Q: A glutamate sits beside a patch of methionine and leucine on the helices of this target, an OmpH family outer membrane protein from Flavobacteriia. How does the nanobody meet that site?

The target sequence: MKRIQRLLTVVAFMLAAAPAFAQLNVGYCNTDSIIVKMPEYQTAMAQLEALSAQYRQEIQDLRAEITSKIQNAQANRSTWTQLRLQKEAEEIQTMQNSLEAYQQEAQQDLMTQERALLEPVVEKLQDAVNSVGTENGYDYILDSSVSRGVVIFRKDSHDISQKVLAKLGLI

The starting nanobody: QVQLVESGGGLVQAGGSLRLSCAASGSTLSGALMGWYRQAPGKQRELVAAINGQGLTDYADSVKGRFTLSRDNAKNTVYLQMNSLKPEDTAVYYCNVFGEWLYWGQGTQVTVSS

Structure prediction before any mutation:
């Protein structure tokens, strides 16, 4: 009798305690939706677009130069010596190889500049999210952006994006 | 490198619909984070919709509820269904892989008359 009563008391205590520990305070926000509304982000994107446009123009000019040399060599196929034609073909190949390398370097520079320009913007956003989390007693705030791909299901009522926008002074 | 071709643009009256297609060649889009962007005259190119490799989608506030993004990996194609079109949606529309700054297609013109 006494051992059975002690087991029932322990089981009842464990069952009564479980509901108190099941409650986590979890929110989410879409950082991609928030960041595009920040003026600092818009400035960074304008700078990256300008750099990209400059690279595209330079690459286009190099392609046009290569095309012009090919056309000129073709126009002189019966006029130039075989040696002259061979040297021109070698120069064109060298220019094509250099263009490919430049395209890769331009893409890498754009990725580097994107990271550098966005770092302070992401820090400002993270600070706002941290403040919202602390001030409202959240245990976790998940990034629901599709670029992260970590939140597959969510309830609309757990969206804290408006609080983050208010913290940033954007509403 | 991926070659992307946008199509399906045109002239439509306000309230109308268009379906844009983004076909890729040279590489598969399967698993890629893709975006549809638009650029109106004198404005920066802006993201309007995104779809990840799992098929999850997100939309700019200005198009949410009106635009639907989907993918067909078997056809290597991404679609943007645009409903309830407004004059403010007038722009050249581009698709691209996220993080690609250098290589863009020609885009497809969408013009919405009032």
């Amino acid at each position: 009798m006494k051992r059975i009563q002690r087991l029932l008391t322990v089981v009842a205590f464990m069952l009564a305690a479980a509901p108190a520990f099941a409650q986590l305070n979890v929110g989410y926000c879409n950082t991609d939706s928030i960041i595009v509304k920040m003026p600092e982000y818009q400035t960074a994107m304008a700078q990256l677009e300008a750099l990209s446009a400059q690279y595209r123009q330079e690459i286009q000019d190099l392609r046009a130069e290569i095309t012009s040399k090919i056309q000129n060599a073709q126009a002189n196929r019966s006029t130039w010596t075989q040696l002259r034609l061979q040297k021109e073909a070698e120069e064109i190949q060298t220019m094509q190889n250099s263009l490919e390398a430049y395209q890769q370097e331009a893409q890498q520079d754009l990725m580097t500049q994107e990271r550098a320009l966005l770092e302070p913007v992401v820090e400002k956003l993270q600070d706002a999210v941290n403040s919202v989390g602390t001030e409202n007693g959240y245990d976790y705030i998940l990034d629901s952006s599709v670029s992260r791909g970590v939140v597959i299901f969510r309830k609309d009522s757990h969206d804290i994006s408006q609080k983050v926008l208010a913290k940033l002074g954007l509403i | 490198q991926v070659q992307l071709v946008e199509s399906g643009g045109g002239l439509v009256q306000a309230g109308g619909s268009l379906r844009l297609s983004c076909a890729a060649s040279g590489s598969t889009l399967s698993g890629a984070l893709m975006g549809w962007y638009r650029q109106a005259p004198g404005k920066q190119r802006e993201l309007v919709a995104a779809i990840n490799g799992q098929g999850l989608t997100d939309y700019a506030d200005s198009v949410k509820g009106r635009f639907t993004l989907s993918r067909d990996n078997a056809k290597n194609t991404v679609y943007l269904q645009m409903n309830s079109l407004k004059p403010e949606d007038t722009a050249v529309y581009y698709c691209n892989v996220f993080g690609e700054w250098l290589y863009w297609g020609q885009g497809t013109q969408v013009t919405v008359s009032s």

A: With each chain numbered sequentially, Trp101 in the binder's CDR3 loop reaches that glutamate, target Glu114. CDR1 and CDR2 lie against a target loop around Val146, while framework Asp61 and Arg45 form salt bridges with target Lys37 and Glu49. All structures and binding effects here are computed rather than measured, reflecting how a structure prediction model judges the interface. Each step alters the template, meaning the best design so far.

Q: What does W101R do?

A: Predicted affinity decreases sharply. The binder's Trp101 rests against target Met45, Leu48, Leu110 and Glu114, hydrogen bonds to Glu114, and uses its backbone to bond to Ser52 and Arg56. With arginine, the model finds no reliable placement for the nanobody. Arginine could in principle pair with glutamate, but it probably cannot replace a broad ring on that nonpolar patch.

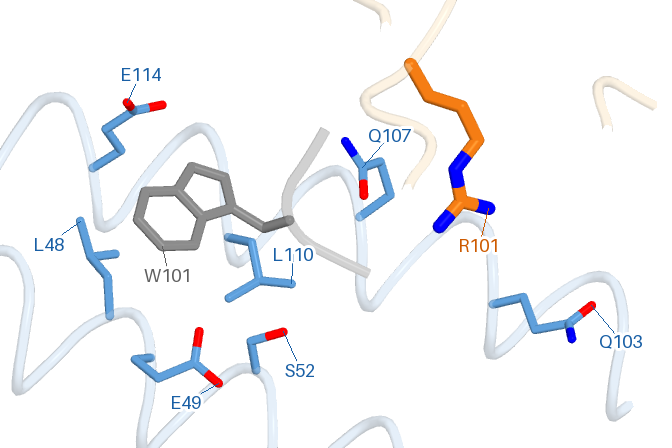
W101R is laid onto the template's pose near target Leu48, Leu110 and Glu114, with the old side chain gray, the new one orange and target residues blue. Throughout, dashed lines are the polar contacts of just the one model drawn; some don't hold up in repeat predictions, and the text doesn't count them.

Q: And T57L+D58S, in CDR2?

A: The pair comes out far behind in the prediction. Binder Thr57 only grazes target Val146, whereas Asp58 sits against it and hydrogen bonds to target Asn30. The variant's binding mode is uncertain. Serine may be too short for aspartate's role, but this step cannot separate the substitutions.

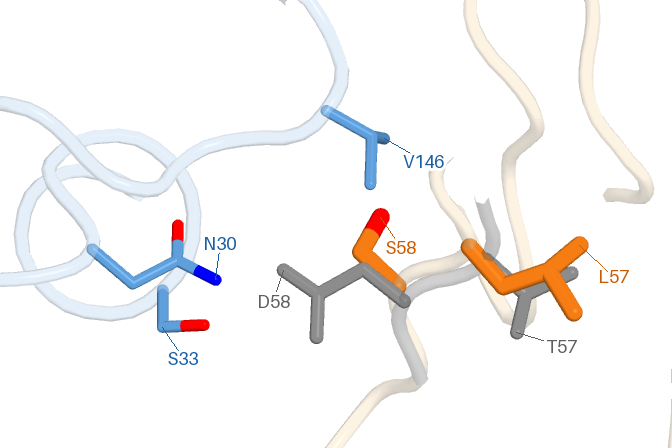
T57L+D58S is overlaid on the template's pose beside target Asn30, Ser33 and Val146.

Q: How about D58T alone?

A: It is strongly disfavored by the calculation, and no dependable complex emerges. Threonine can hydrogen bond, but it is neutral and branches close to the backbone. The binder's Asp58 carboxylate likely offers a better reach and geometry for accepting a bond from target Asn30.

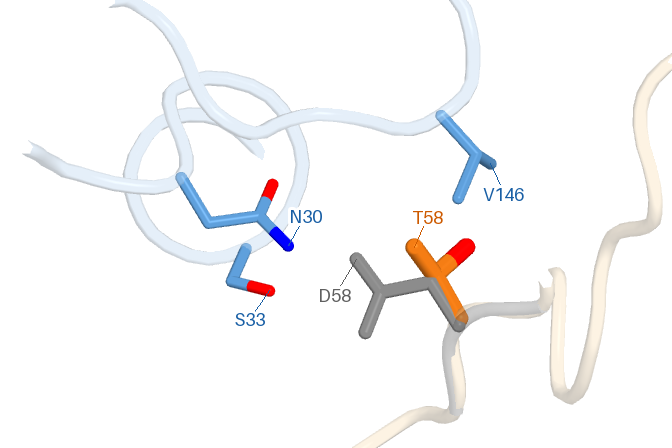
D58T is placed on the template's pose with target Asn30, Ser33 and Val146.

Q: What happens with T28S+L102P?

A: Computed binding goes down steeply. Binder Thr28 has no persistent target contact, while Leu102 nestles against target Tyr55, Ile59 and Leu110. The variant cannot be positioned with confidence. Proline shortens that hydrophobic side chain and constrains the backbone, making it the likelier cause, though it is not isolated here.

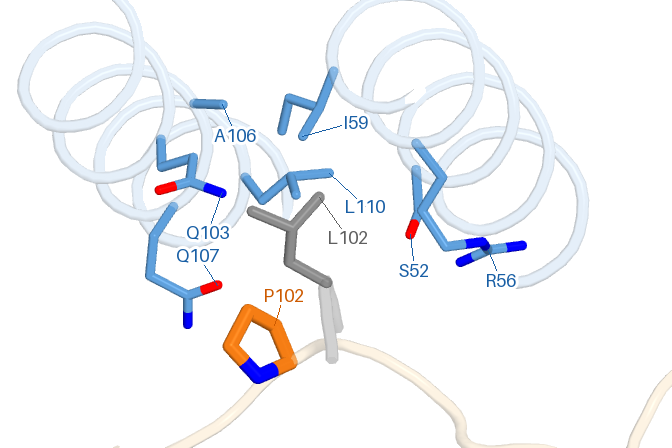
L102P is superimposed on the template's pose near target Ile59, Gln107 and Leu110.

Q: What about D58Y+W101M?

A: This step is expected to reduce affinity greatly, and it leaves the complex unresolved. Tyrosine puts a bulky ring where the binder's aspartate meets target Asn30. Methionine stays hydrophobic but lacks tryptophan's flat face and the ring NH that can bond to target Glu114. Either change, or both, could be responsible.

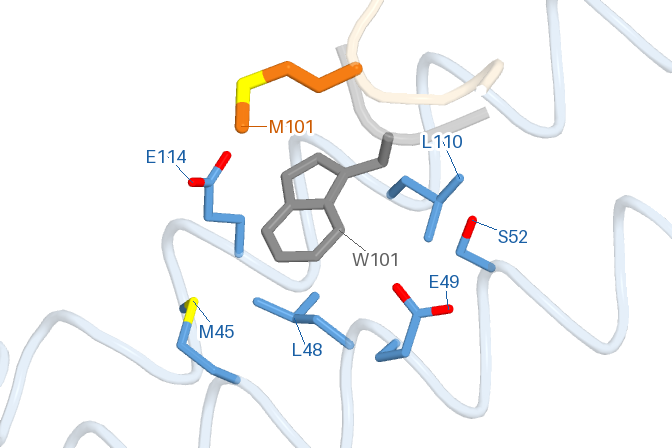
W101M is laid onto the template's pose among target Met45, Leu48, Leu110 and Glu114.

Q: How does N52F+L102H fare?

A: Predicted affinity decreases by a wide margin. Binder Asn52 hydrogen bonds to the backbone of target Val146, which a phenylalanine side chain cannot do, and histidine brings polarity to Leu102's largely nonpolar surroundings. Both are plausible costs, but there is no trustworthy structure to distinguish them.

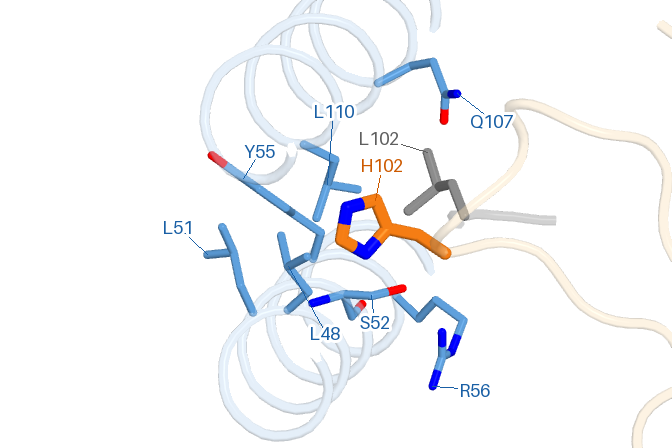
L102H is overlaid on the template's pose near target Tyr55, Gln107 and Leu110.

Q: And T57M by itself?

A: It comes out far behind in the prediction, so the starting design remains the template. Binder Thr57 scarcely meets target Val146, and the methionine variant has no settled placement, so contacts do not explain the loss. The result does caution against blaming T57L+D58S entirely on the serine.

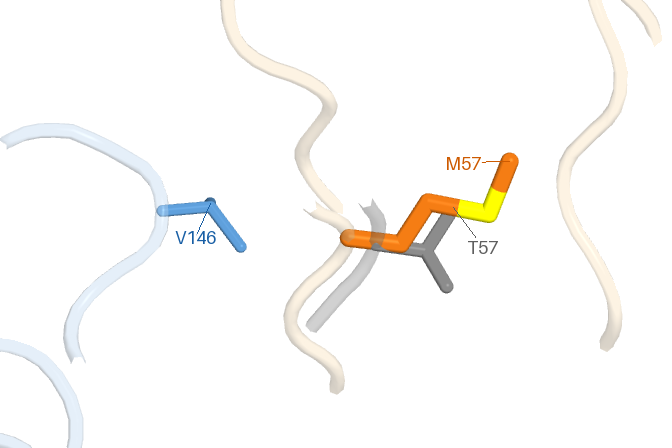
T57M is set on the template's pose next to target Val146.

Q: What does E100Q do in CDR3?

A: It is expected to enhance affinity, and it joins the template. Binder residue 100 only brushes target Gln107, whether as glutamate or glutamine, so no new contact there accounts for the gain. Removing a negative charge while keeping nearly the same shape may suit a loop that binds near target Glu114.

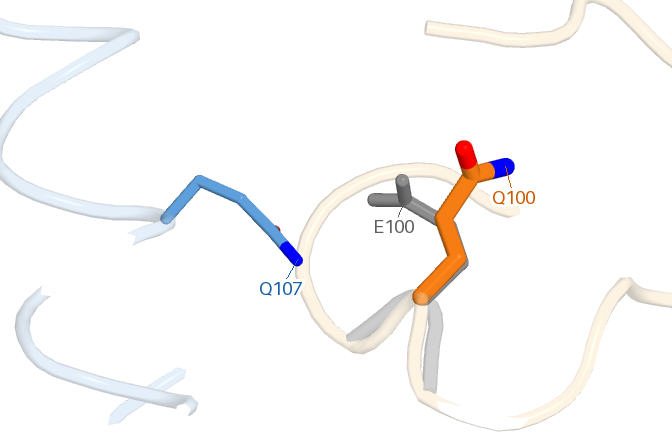
E100Q is shown beside target Gln107.

Q: What comes of F98L+G99H?

A: Computed binding goes up, and both substitutions are carried forward with E100Q. Binder Gly99 makes a backbone hydrogen bond to target Gln107; His99 instead lies against target Glu114 and hydrogen bonds to it. Residue 98 has no lasting target contact in either form. Histidine's ring NH suits a carboxylate and may explain the gain, although a contribution from Leu98 cannot be excluded.

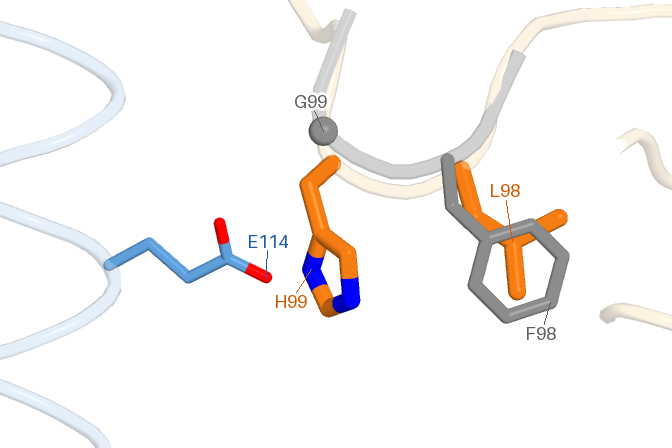
F98L+G99H is shown with target Glu114.

Q: On that template, what does W101F do?

A: It is heavily disfavored by the calculation, with no convincing docked arrangement. Phenylalanine is aromatic but smaller than the binder's tryptophan, and it has no side-chain donor for target Glu114. Together with the arginine result, this suggests that the site needs both broad hydrophobic coverage and a hydrogen bond donor.

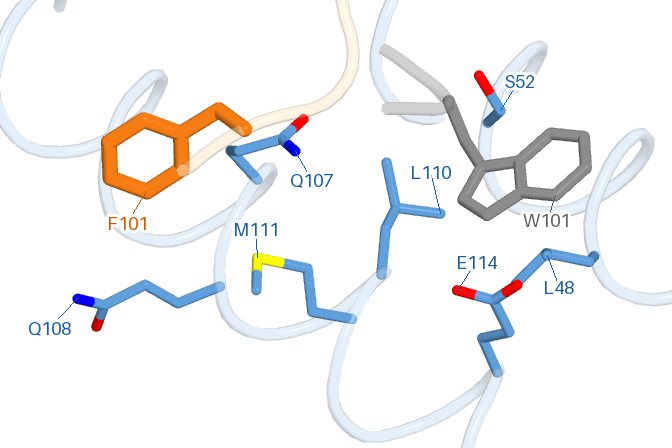
W101F is superimposed on the template's pose near target Leu48, Leu110, Met111 and Glu114.

Q: And L33I+Q54F?

A: Predicted affinity decreases markedly. In the template, binder Leu33 leans on target Ser147 and Gln54 skims target Gly149. Neither replacement holds a stable contact, and the nanobody shifts. Binder Arg45 moves away from the similarly charged target Arg56, but any relief apparently fails to offset the altered fit. Neither substitution can be singled out.

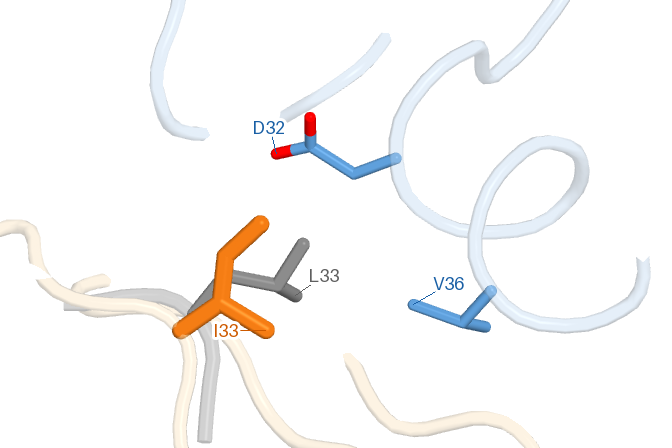
L33I is shown near target Asp32 and Val36, with the old binder laid onto the new pose.

Q: What about N52M?

A: Computed binding goes down a long way, and the model cannot settle on a complex. Methionine lacks the amide with which binder Asn52 bonds to the backbone of target Val146. Phenylalanine lacks it too, so both results fit a need for a compact polar side chain here.

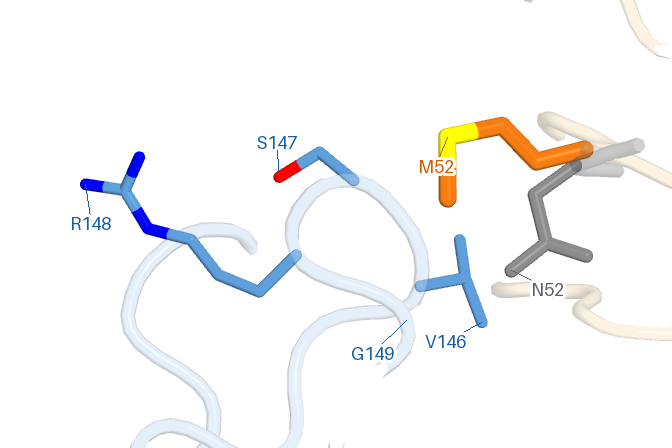
N52M is placed on the template's pose beside target Val146, Ser147, Arg148 and Gly149.

Q: How does Q54G+D58E compare?

A: It comes out behind in the prediction, though less severely. Glycine gives up binder Gln54's faint contact with target Gly149. Glu58 keeps the interactions with target Asn30 and Val146 and adds a bond to the Val146 backbone, but its longer side chain approaches target Asp32. Repulsion between those acids may outweigh the added bond, or glycine may loosen the loop.

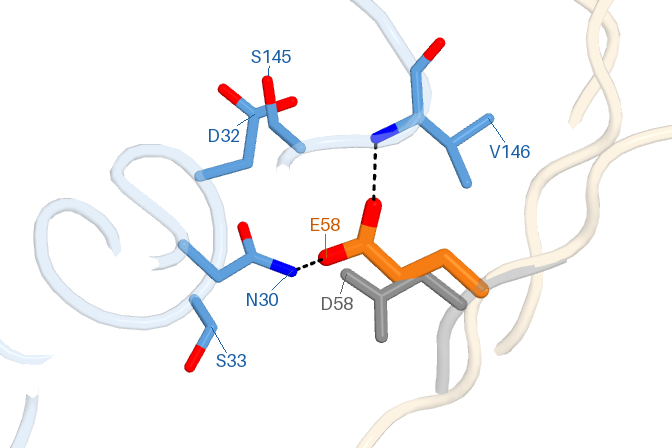
D58E is shown among target Asn30, Asp32 and Val146.

Q: What is the effect of H99Y+L102M?

A: The pair is expected to reduce affinity substantially. Binder Tyr99 loses histidine's hydrogen bond to target Glu114 and makes only glancing contacts. Leu102, in the current template, sits against target Ile59, Gln107 and Leu110; methionine trades Ile59 for Tyr55 and Ala106 and gains a backbone bond to Gln107. Binder Gln44 also loses its bond to the backbone of target Gln42. Since methionine remains well packed, tyrosine may be the costlier change, but the effects are entangled.

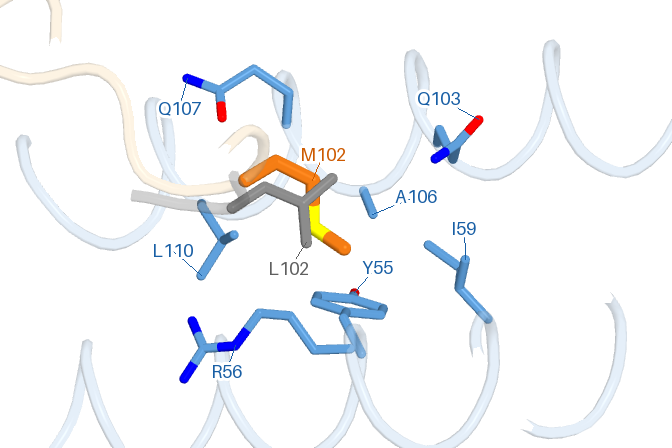
L102M is shown with target Tyr55, Ile59, Ala106, Gln107 and Leu110.

Q: And Y103F?

A: Predicted affinity is essentially unchanged, and the template keeps tyrosine. Binder Tyr103 hydrogen bonds to target Gln103, while phenylalanine rests against that same residue. The hydroxyl therefore seems dispensable, perhaps because ring packing compensates.

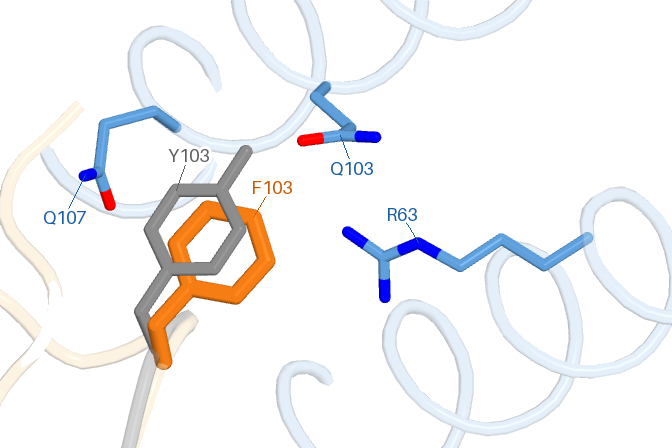
Y103F is shown near target Arg63, Gln103 and Gln107.

Q: What does L102A do?

A: Computed binding goes down sharply. The binder's Leu102 contacts with target Ile59, Gln107 and Leu110 disappear, and alanine merely grazes target Ser52. The nanobody shifts: its Asp58 leaves target Val146 and forms a salt bridge with target Arg154, which also lies near the positively charged binder Lys64. Binder Leu47 meets target Asp32, and Gln44 loses its bond to target Gln42. Leucine's bulk probably helps hold the whole binder in position.

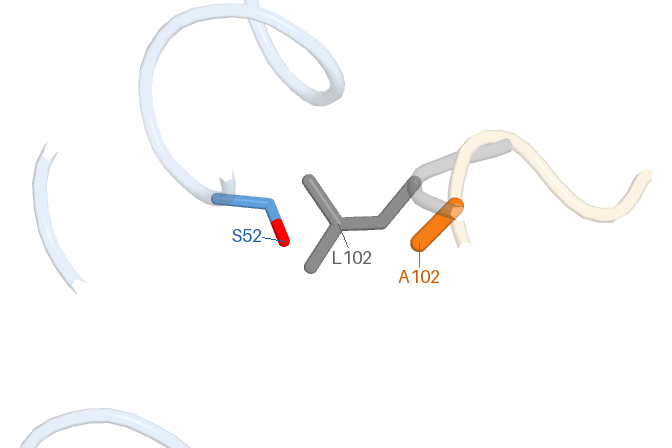
L102A is shown beside target Ser52, with the old binder overlaid on the new pose.

Q: Which design is best overall?

A: The one carrying F98L+G99H+E100Q, which comes out far ahead of the start in the prediction and has a confidently modelled interface.

Its sequence: QVQLVESGGGLVQAGGSLRLSCAASGSTLSGALMGWYRQAPGKQRELVAAINGQGLTDYADSVKGRFTLSRDNAKNTVYLQMNSLKPEDTAVYYCNVLHQWLYWGQGTQVTVSS

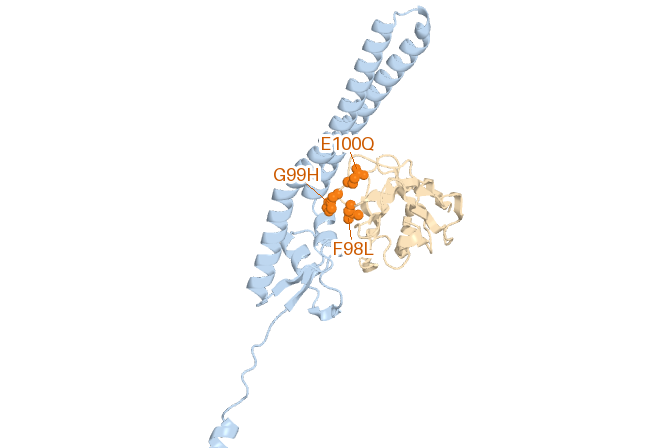
The whole final complex shows the target in pale blue and the binder in pale orange, with the side chains changed by F98L+G99H+E100Q as orange spheres.

Q: So what does this target want from a binder?

A: The predictions favor a CDR3 that covers the hydrophobic helical patch and offers hydrogen bonds to target Glu114. Binder Trp101 does both, and Leu102 supplies nonpolar bulk against target Ile59 and Leu110. Neutral glutamine is preferred to glutamate at binder position 100, His99 is favored in company with Leu98, and position 103 accepts tyrosine or phenylalanine.

In CDR2, they favor short polar side chains: Asn52 for the backbone of target Val146, Asp58 for target Asn30, and Thr57, despite its slight contact. Around these, binder Leu33 and Leu56 lie against target Ser147 and Ile152, while framework Gln44 and Asp61 engage target Gln42 and Lys37.

The calculations argue against replacing binder Trp101, shrinking Leu102, or putting larger hydrophobic residues at 52 or 57. More tentatively, because the evidence comes from paired substitutions, they disfavor tyrosine at 99 and a longer acid at 58 that approaches target Asp32.